# Mutating an antibody Fv against an Agarivorans FeoC domain protein

The target was the transcriptional regulator HTH-type FeoC domain-containing protein from unclassified Agarivorans.

Target sequence: MILQALKEYIEANPGVMLSQLANHFSLSDDAALAMLQPWVKRHRLRLVKLGSCSGGCGCGVSEEQWQLYWQNESQIGVTC

Starting Fv, numbered sequentially along each chain: VH: EVQLVESGGGLVQPGGSLRLSCAASGFTFSNYIMHWVRQAPGKGLEWVASIIVRIGDTYYADSVKGRFTISADTSKNTAYLQMNSLRAEDTAVYYCARQPVWDDSDDGFYWGQGTLVTVSS VL: DIQMTQSPSSLSASVGDRVTITCRASQSIGDYLAWYQQKPGKAPKLLIYSASTLESGVPSRFSGSRSGTDFTLTISSLQPEDFATYYCQQYYQPPTTFGQGTKVEIK

Predicted structure:
Amino acid sequence: MILQALKEYIEANPGVMLSQLANHFSLSDDAALAMLQPWVKRHRLRLVKLGSCSGGCGCGVSEEQWQLYWQNESQIGVTC
Amino acid sequence: EVQLVESGGGLVQPGGSLRLSCAASGFTFSNYIMHWVRQAPGKGLEWVASIIVRIGDTYYADSVKGRFTISADTSKNTAYLQMNSLRAEDTAVYYCARQPVWDDSDDGFYWGQGTLVTVSS
Amino acid sequence: DIQMTQSPSSLSASVGDRVTITCRASQSIGDYLAWYQQKPGKAPKLLIYSASTLESGVPSRFSGSRSGTDFTLTISSLQPEDFATYYCQQYYQPPTTFGQGTKVEIK
């Protein structure tokens, strides 16, 4: 239902920001994240922290921003 | 079985206050969004307020912002609508409804039977 | 907010007629639309959810369809108990919103 709409949007928009997803559905970031938690726990949804640079170029996180990817089996995202 | 039972409606003067209750049973209350939807006599359905029970996030129609407060008490499985500064145009039947979030069901809303609020001098 | 524009606001029909009611969403809502029947003094009764899925116990003469942001409720052969007011509802995003209603009256 609402969770299905969130899943469909993420599948159609790989790498969408949590804030963009939340805005699209008129939810707070915290509400959107809470709705996604069952999939995060089951490794069906990968959260990638924006500003995490391989190589450490000073792109540090000034705000916590997350990109979202729907996982097709055995893809496990790295969370920082 | 699922039940939603509204109560607390009645006659109140303009500027007055009233608290509506929606007692829920037969489902896991914290898995849902609870809504209040009203219907003025002879008019259509108008969404009023919502609460995501598990998180506590609330949403309000512009017509009621600053006057109405939705809340939920998970220990009593009850949603509330505190209505302050009531106006004649708030006269309506008020329905509570539930919407699944953390339930595998893909059903639409389940509705209570409604409670009448009349704002009149 | 997503506005739902429902038409017509009323219609007159006879038993046995085919009745069509439409709703248009102001933006894409996918299939997250429900149709309700409401009789005077009663709560809305869910007929169709997910745009086209019949609720349990609802007669098969009711059907729903979507084309883009346009949604249609069809009653294939109107029965005496079908004279009521019908509402569409989007539940894609908060706040949930409703069409203005279509009153189906006996001709």

All structures and binding effects here were computed, and confirming them would take experiments.

## 1. Light-chain P95L

Pro95, in CDR-L3, had no persistent contact with the target. Its mutation to leucine was computed to be favorable, and the variant became the incumbent. Leu95 lay against target Ser26, while heavy-chain Tyr59 reached target Leu27 and light-chain Gln93 hydrogen-bonded to the backbone of target His24. Removing the proline may have let the loop settle closer.

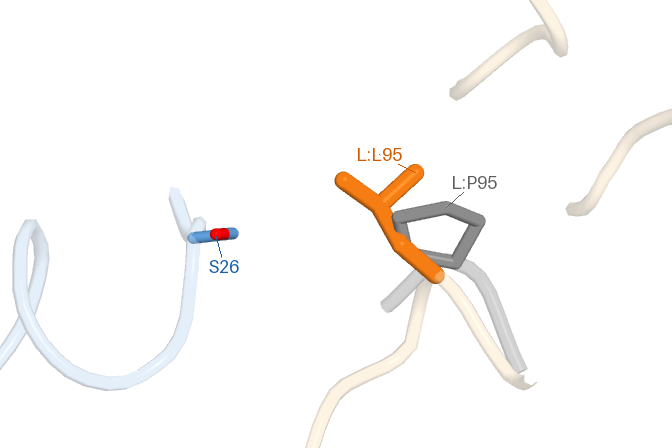
Light-chain P95L beside target Ser26, with the old side chain gray, the new one orange and target residues blue. Each close-up shows one of several predicted models, with close polar atoms joined by dashes; the text counts only contacts that most of the models share.

## 2. Heavy-chain W102K

Lysine replaced CDR-H3 Trp102, which rested on target Met35. This was computed to be strongly unfavorable. Lys102 met target Leu3 instead, and its slender, charged side chain was probably a poor substitute for a broad ring on this hydrophobic surface.

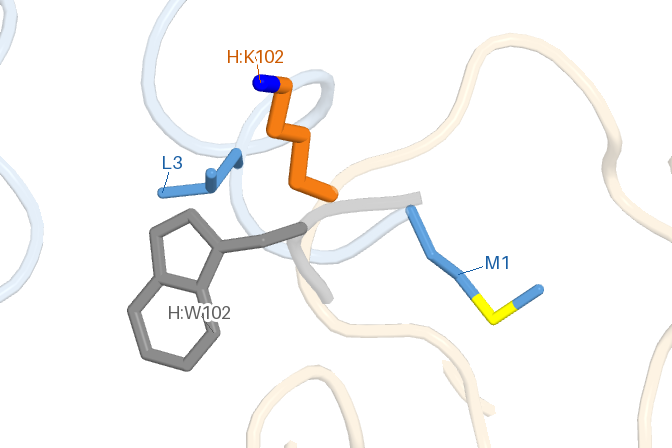
Heavy-chain W102K with target Met1 and Leu3, the old binder superimposed on the new pose.

## 3. Heavy-chain S105E

Ser105 of CDR-H3 made no lasting target contact. Glutamate there was computed to be neutral, so the incumbent stood. Glu105 also stayed unengaged, presumably leaving its charge in solvent.

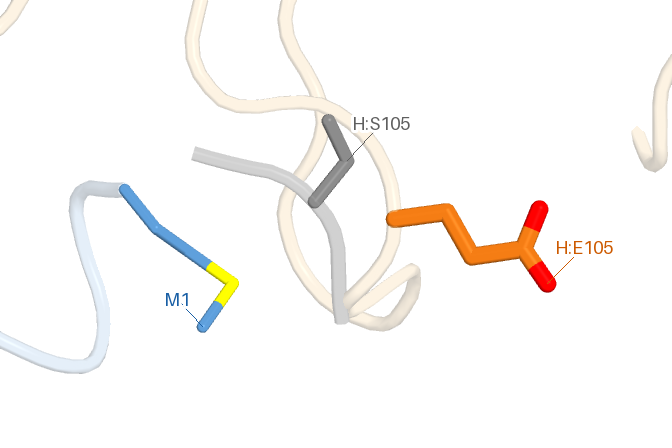
Heavy-chain S105E shown with target Met1.

## 4. Light-chain Y32H

In CDR-L1, Tyr32 touched target Met1, Gln4, Ala5 and Glu8, hydrogen-bonding to Glu8 and the Ala5 backbone. Histidine made little computed difference and was not adopted. It kept the Glu8 bond and the packing against Gln4 and Ala5, suggesting that a smaller polar ring could do the essential work.

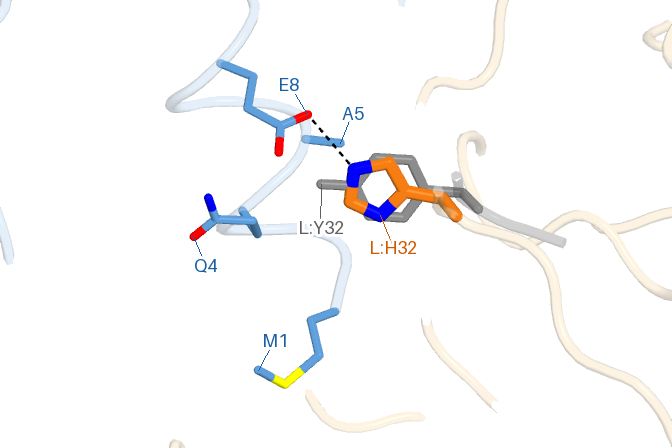
Light-chain Y32H with target Met1, Gln4, Ala5 and Glu8.

## 5. Light-chain Y92L

Tyr92 of CDR-L3 sat against target Ala5, His24 and Phe25 and hydrogen-bonded to His24. The leucine variant was computed to be unfavorable. Leu92 retained only Phe25, probably because it lacked both the ring's reach and the hydroxyl.

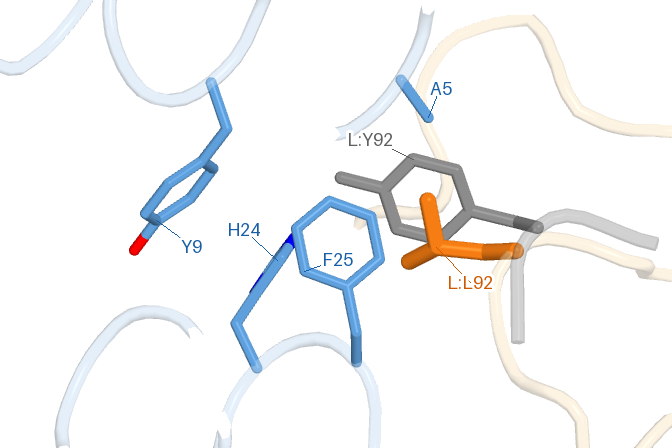
Light-chain Y92L among target Ala5, Tyr9, His24 and Phe25.

## 6. Heavy-chain D103L

Asp103, in CDR-H3, only grazed target Met1. Exchanging it for leucine was computed to be unfavorable. Leu103 engaged Met1 no better, and heavy-chain Val101 lost target Leu3. The aspartate may have helped shape the loop for its neighbors.

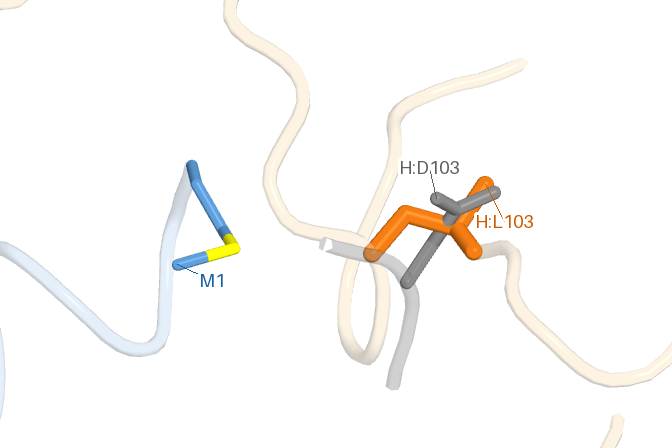
Heavy-chain D103L near target Met1.

## 7. Light-chain Y92R

Arginine was next to replace Tyr92, the ring spanning target Ala5, His24 and Phe25. The mutation was computed to be strongly unfavorable. Arg92 could not be placed reliably, so its contacts offered no explanation, although a charge would plausibly be costly in this partly aromatic site.

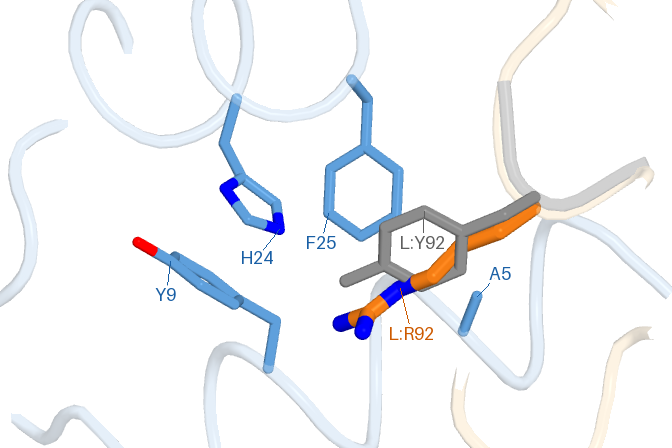
Light-chain Y92R with target Ala5, Tyr9, His24 and Phe25.

## 8. Heavy-chain D57A

Asp57 of CDR-H2 hydrogen-bonded to target Ser28 and touched target Ala31. Trimming it to alanine was computed to be neutral, and aspartate stayed. Ala57 merely brushed Ala31. The lost bond was apparently worth little, as often happens when water can substitute.

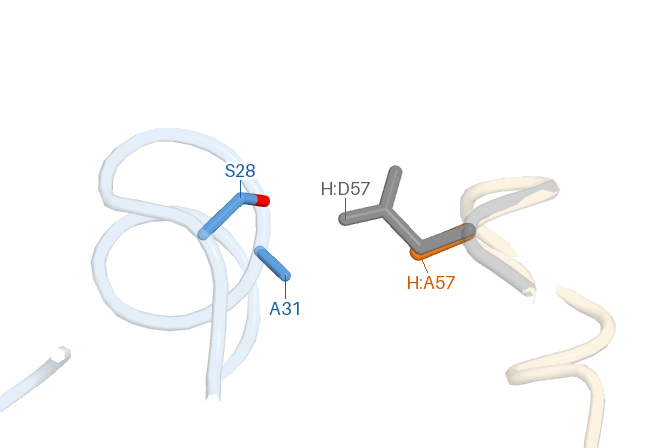
Heavy-chain D57A beside target Ser28 and Ala31.

## 9. Light-chain Q93T

In CDR-L3, Gln93 leaned on target Phe25 and bonded to the backbone of target His24. Threonine was computed to be favorable and joined P95L in the incumbent. Thr93 kept Phe25 without the hydrogen bond, while heavy-chain Trp102 gained packing and a backbone bond at target Ala34. Other contacts, including that of light-chain Leu95 with target Ser26, disappeared, so the cause was unclear. A short, branched side chain may have steadied the loop.

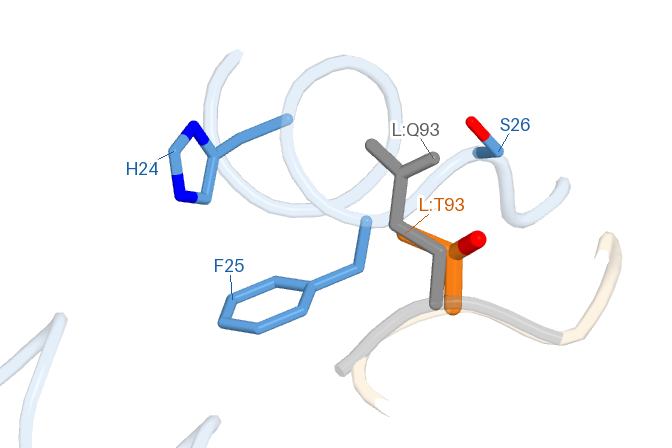
Light-chain Q93T with target His24, Phe25 and Ser26.

## 10. Heavy-chain I52F

Ile52 of CDR-H2, which contacted target Met35, was enlarged to phenylalanine. The effect was computed to be unfavorable. Phe52 kept Met35 and added target Leu27, but heavy-chain Trp102 lost its bond to the target Ala34 backbone. Accommodating the ring may have disturbed neighboring packing.

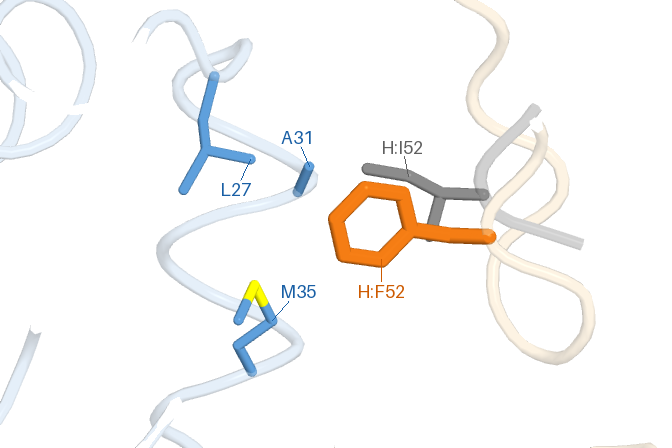
Heavy-chain I52F among target Leu27, Ala31 and Met35.

## 11. Heavy-chain D107E

Asp107, in CDR-H3, touched target Met1 and hydrogen-bonded to its backbone. Lengthening it to glutamate was computed to be neutral, leaving the incumbent in place. Glu107 kept the packing without the bond, which suggested that the bond contributed little.

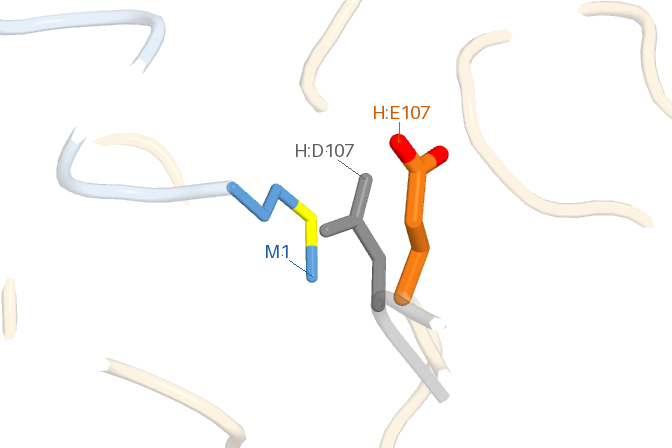
Heavy-chain D107E next to target Met1.

## 12. Light-chain P94L

Pro94 of CDR-L3 lay against target Leu27. Leucine here was computed to be favorable and was carried forward with P95L and Q93T. Leu94 preserved that contact and formed a main-chain hydrogen bond with the backbone of target Phe25. Proline lacks an amide hydrogen, so supplying one was a likely source of the gain. Light-chain Leu95 also recovered target Ser26, heavy-chain Val101 recovered target Leu3, and heavy-chain Tyr59 bonded to the target Ser28 backbone, although heavy-chain Trp102 released target Ala34.

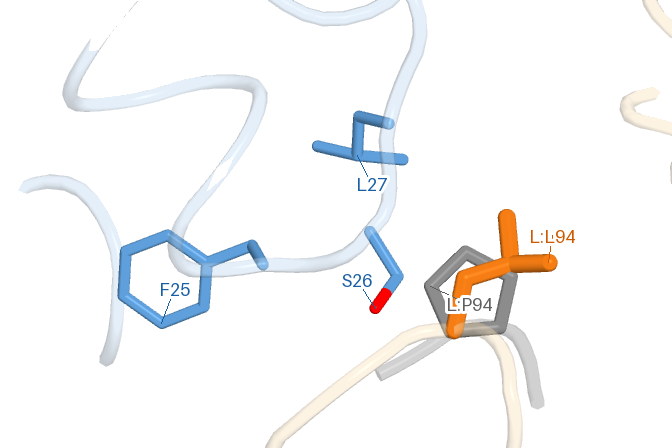
Light-chain P94L alongside target Phe25, Ser26 and Leu27.

## 13. Heavy-chain V101F

Val101 of CDR-H3 nestled among target Ile2, Leu3 and Met35. Phenylalanine in its place was computed to be strongly unfavorable. Phe101 reached only Met35, probably because the ring was too large for the space that valine filled between the target's helices.

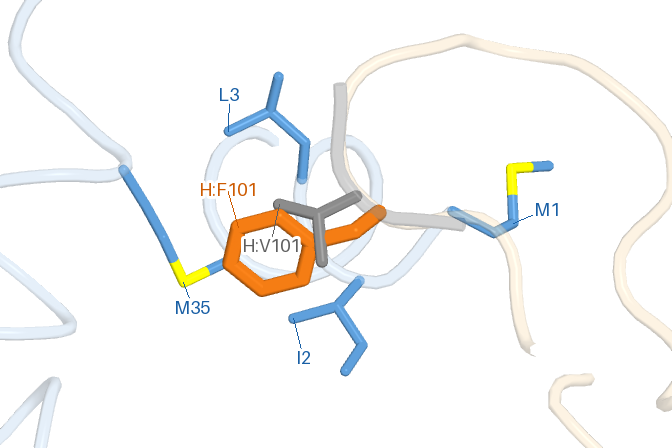
Heavy-chain V101F with target Met1, Ile2, Leu3 and Met35.

## 14. Heavy-chain I52F

Ile52, still on target Met35, was mutated to phenylalanine again, now with light-chain Leu94 present. It was computed to be neutral and was not kept. Phe52 touched target Ala31 and Met35, and heavy-chain Trp102 gained target Pro38, but heavy-chain Val101 lost target Ile2 and Leu3. The ring again seemed to trade contacts, at a cost that depended on its surroundings.

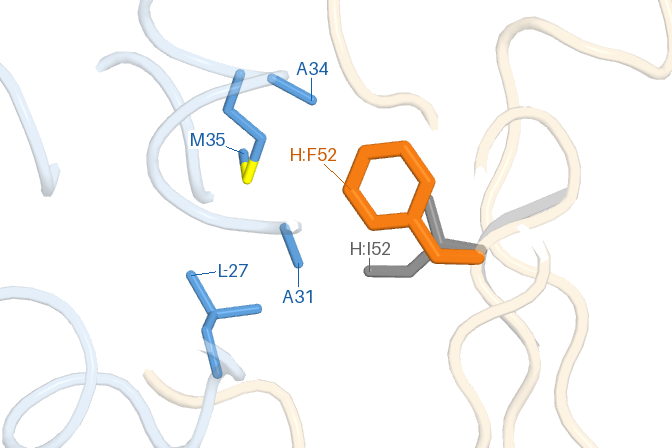
Heavy-chain I52F with target Leu27, Ala31, Ala34 and Met35.

## 15. Heavy-chain S30N

Ser30, in CDR-H1, had no regular partner on the target. The asparagine variant was computed to be on a par with the incumbent, which stayed. Asn30 found no partner either, apparently lying too far away to matter.

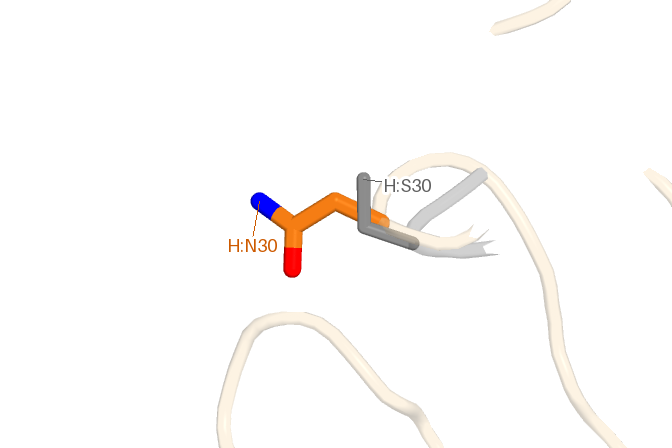
Heavy-chain S30N, with no target residue near enough to draw.

## 16. Heavy-chain D106F

Asp106 of CDR-H3 had touched target Met1 at the start but held no stable contact in the incumbent. Phenylalanine was computed to be neutral and was left out. Its ring remained off the target, presumably with nothing to bury itself against.

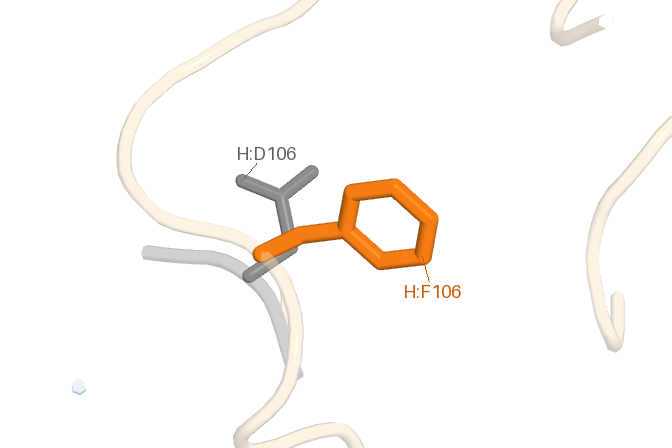
Heavy-chain D106F, with no target residue within drawing distance.

## 17. Heavy-chain W102Y

Tyrosine replaced CDR-H3 Trp102, which covered target Met35. This variant was computed to be unfavorable. Tyr102 contacted target Leu3 as well as Met35, so lost partners did not explain the result. Taken with the lysine variant, it suggested a preference for the larger, more hydrophobic indole.

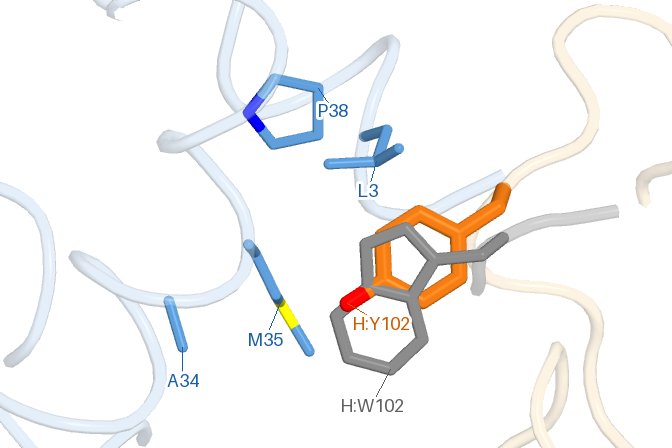
Heavy-chain W102Y among target Leu3, Ala34, Met35 and Pro38.

## The final design and what the target favored

The best design combined light-chain Q93T/P94L/P95L with an unchanged heavy chain. It was computed to be far more favorable than the start, with moderate confidence in the modelled interface.

Final sequence: VH: EVQLVESGGGLVQPGGSLRLSCAASGFTFSNYIMHWVRQAPGKGLEWVASIIVRIGDTYYADSVKGRFTISADTSKNTAYLQMNSLRAEDTAVYYCARQPVWDDSDDGFYWGQGTLVTVSS VL: DIQMTQSPSSLSASVGDRVTITCRASQSIGDYLAWYQQKPGKAPKLLIYSASTLESGVPSRFSGSRSGTDFTLTISSLQPEDFATYYCQQYYTLLTTFGQGTKVEIK

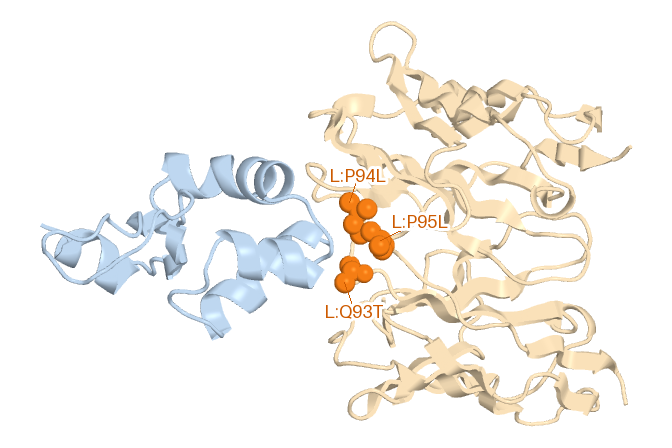
The whole final complex, with the target pale blue, the binder pale orange and side chains that differ from the start as orange spheres.

The predictions favored a CDR-L3 fitted along target Phe25, Ser26 and Leu27, with threonine at light-chain 93 and leucines in place of prolines at 94 and 95, allowing a backbone hydrogen bond at 94. Light-chain 92 did best as tyrosine against target Ala5, His24 and Phe25, while light-chain 32 accepted either tyrosine or histidine as a partner for target Glu8.

On the hydrophobic patch of target Ile2, Leu3 and Met35, the predictions preferred a compact valine at heavy-chain 101 and tryptophan at 102, with no benefit from enlarging heavy-chain Ile52. They weighed most heavily against a bulky ring at heavy-chain 101 and positively charged replacements for heavy-chain Trp102 or light-chain Tyr92, and also disfavored leucine for heavy-chain Asp103. The mutations tried at heavy-chain 30, 57, 105, 106 and 107 left predicted binding about the same, even where a side-chain hydrogen bond was lost.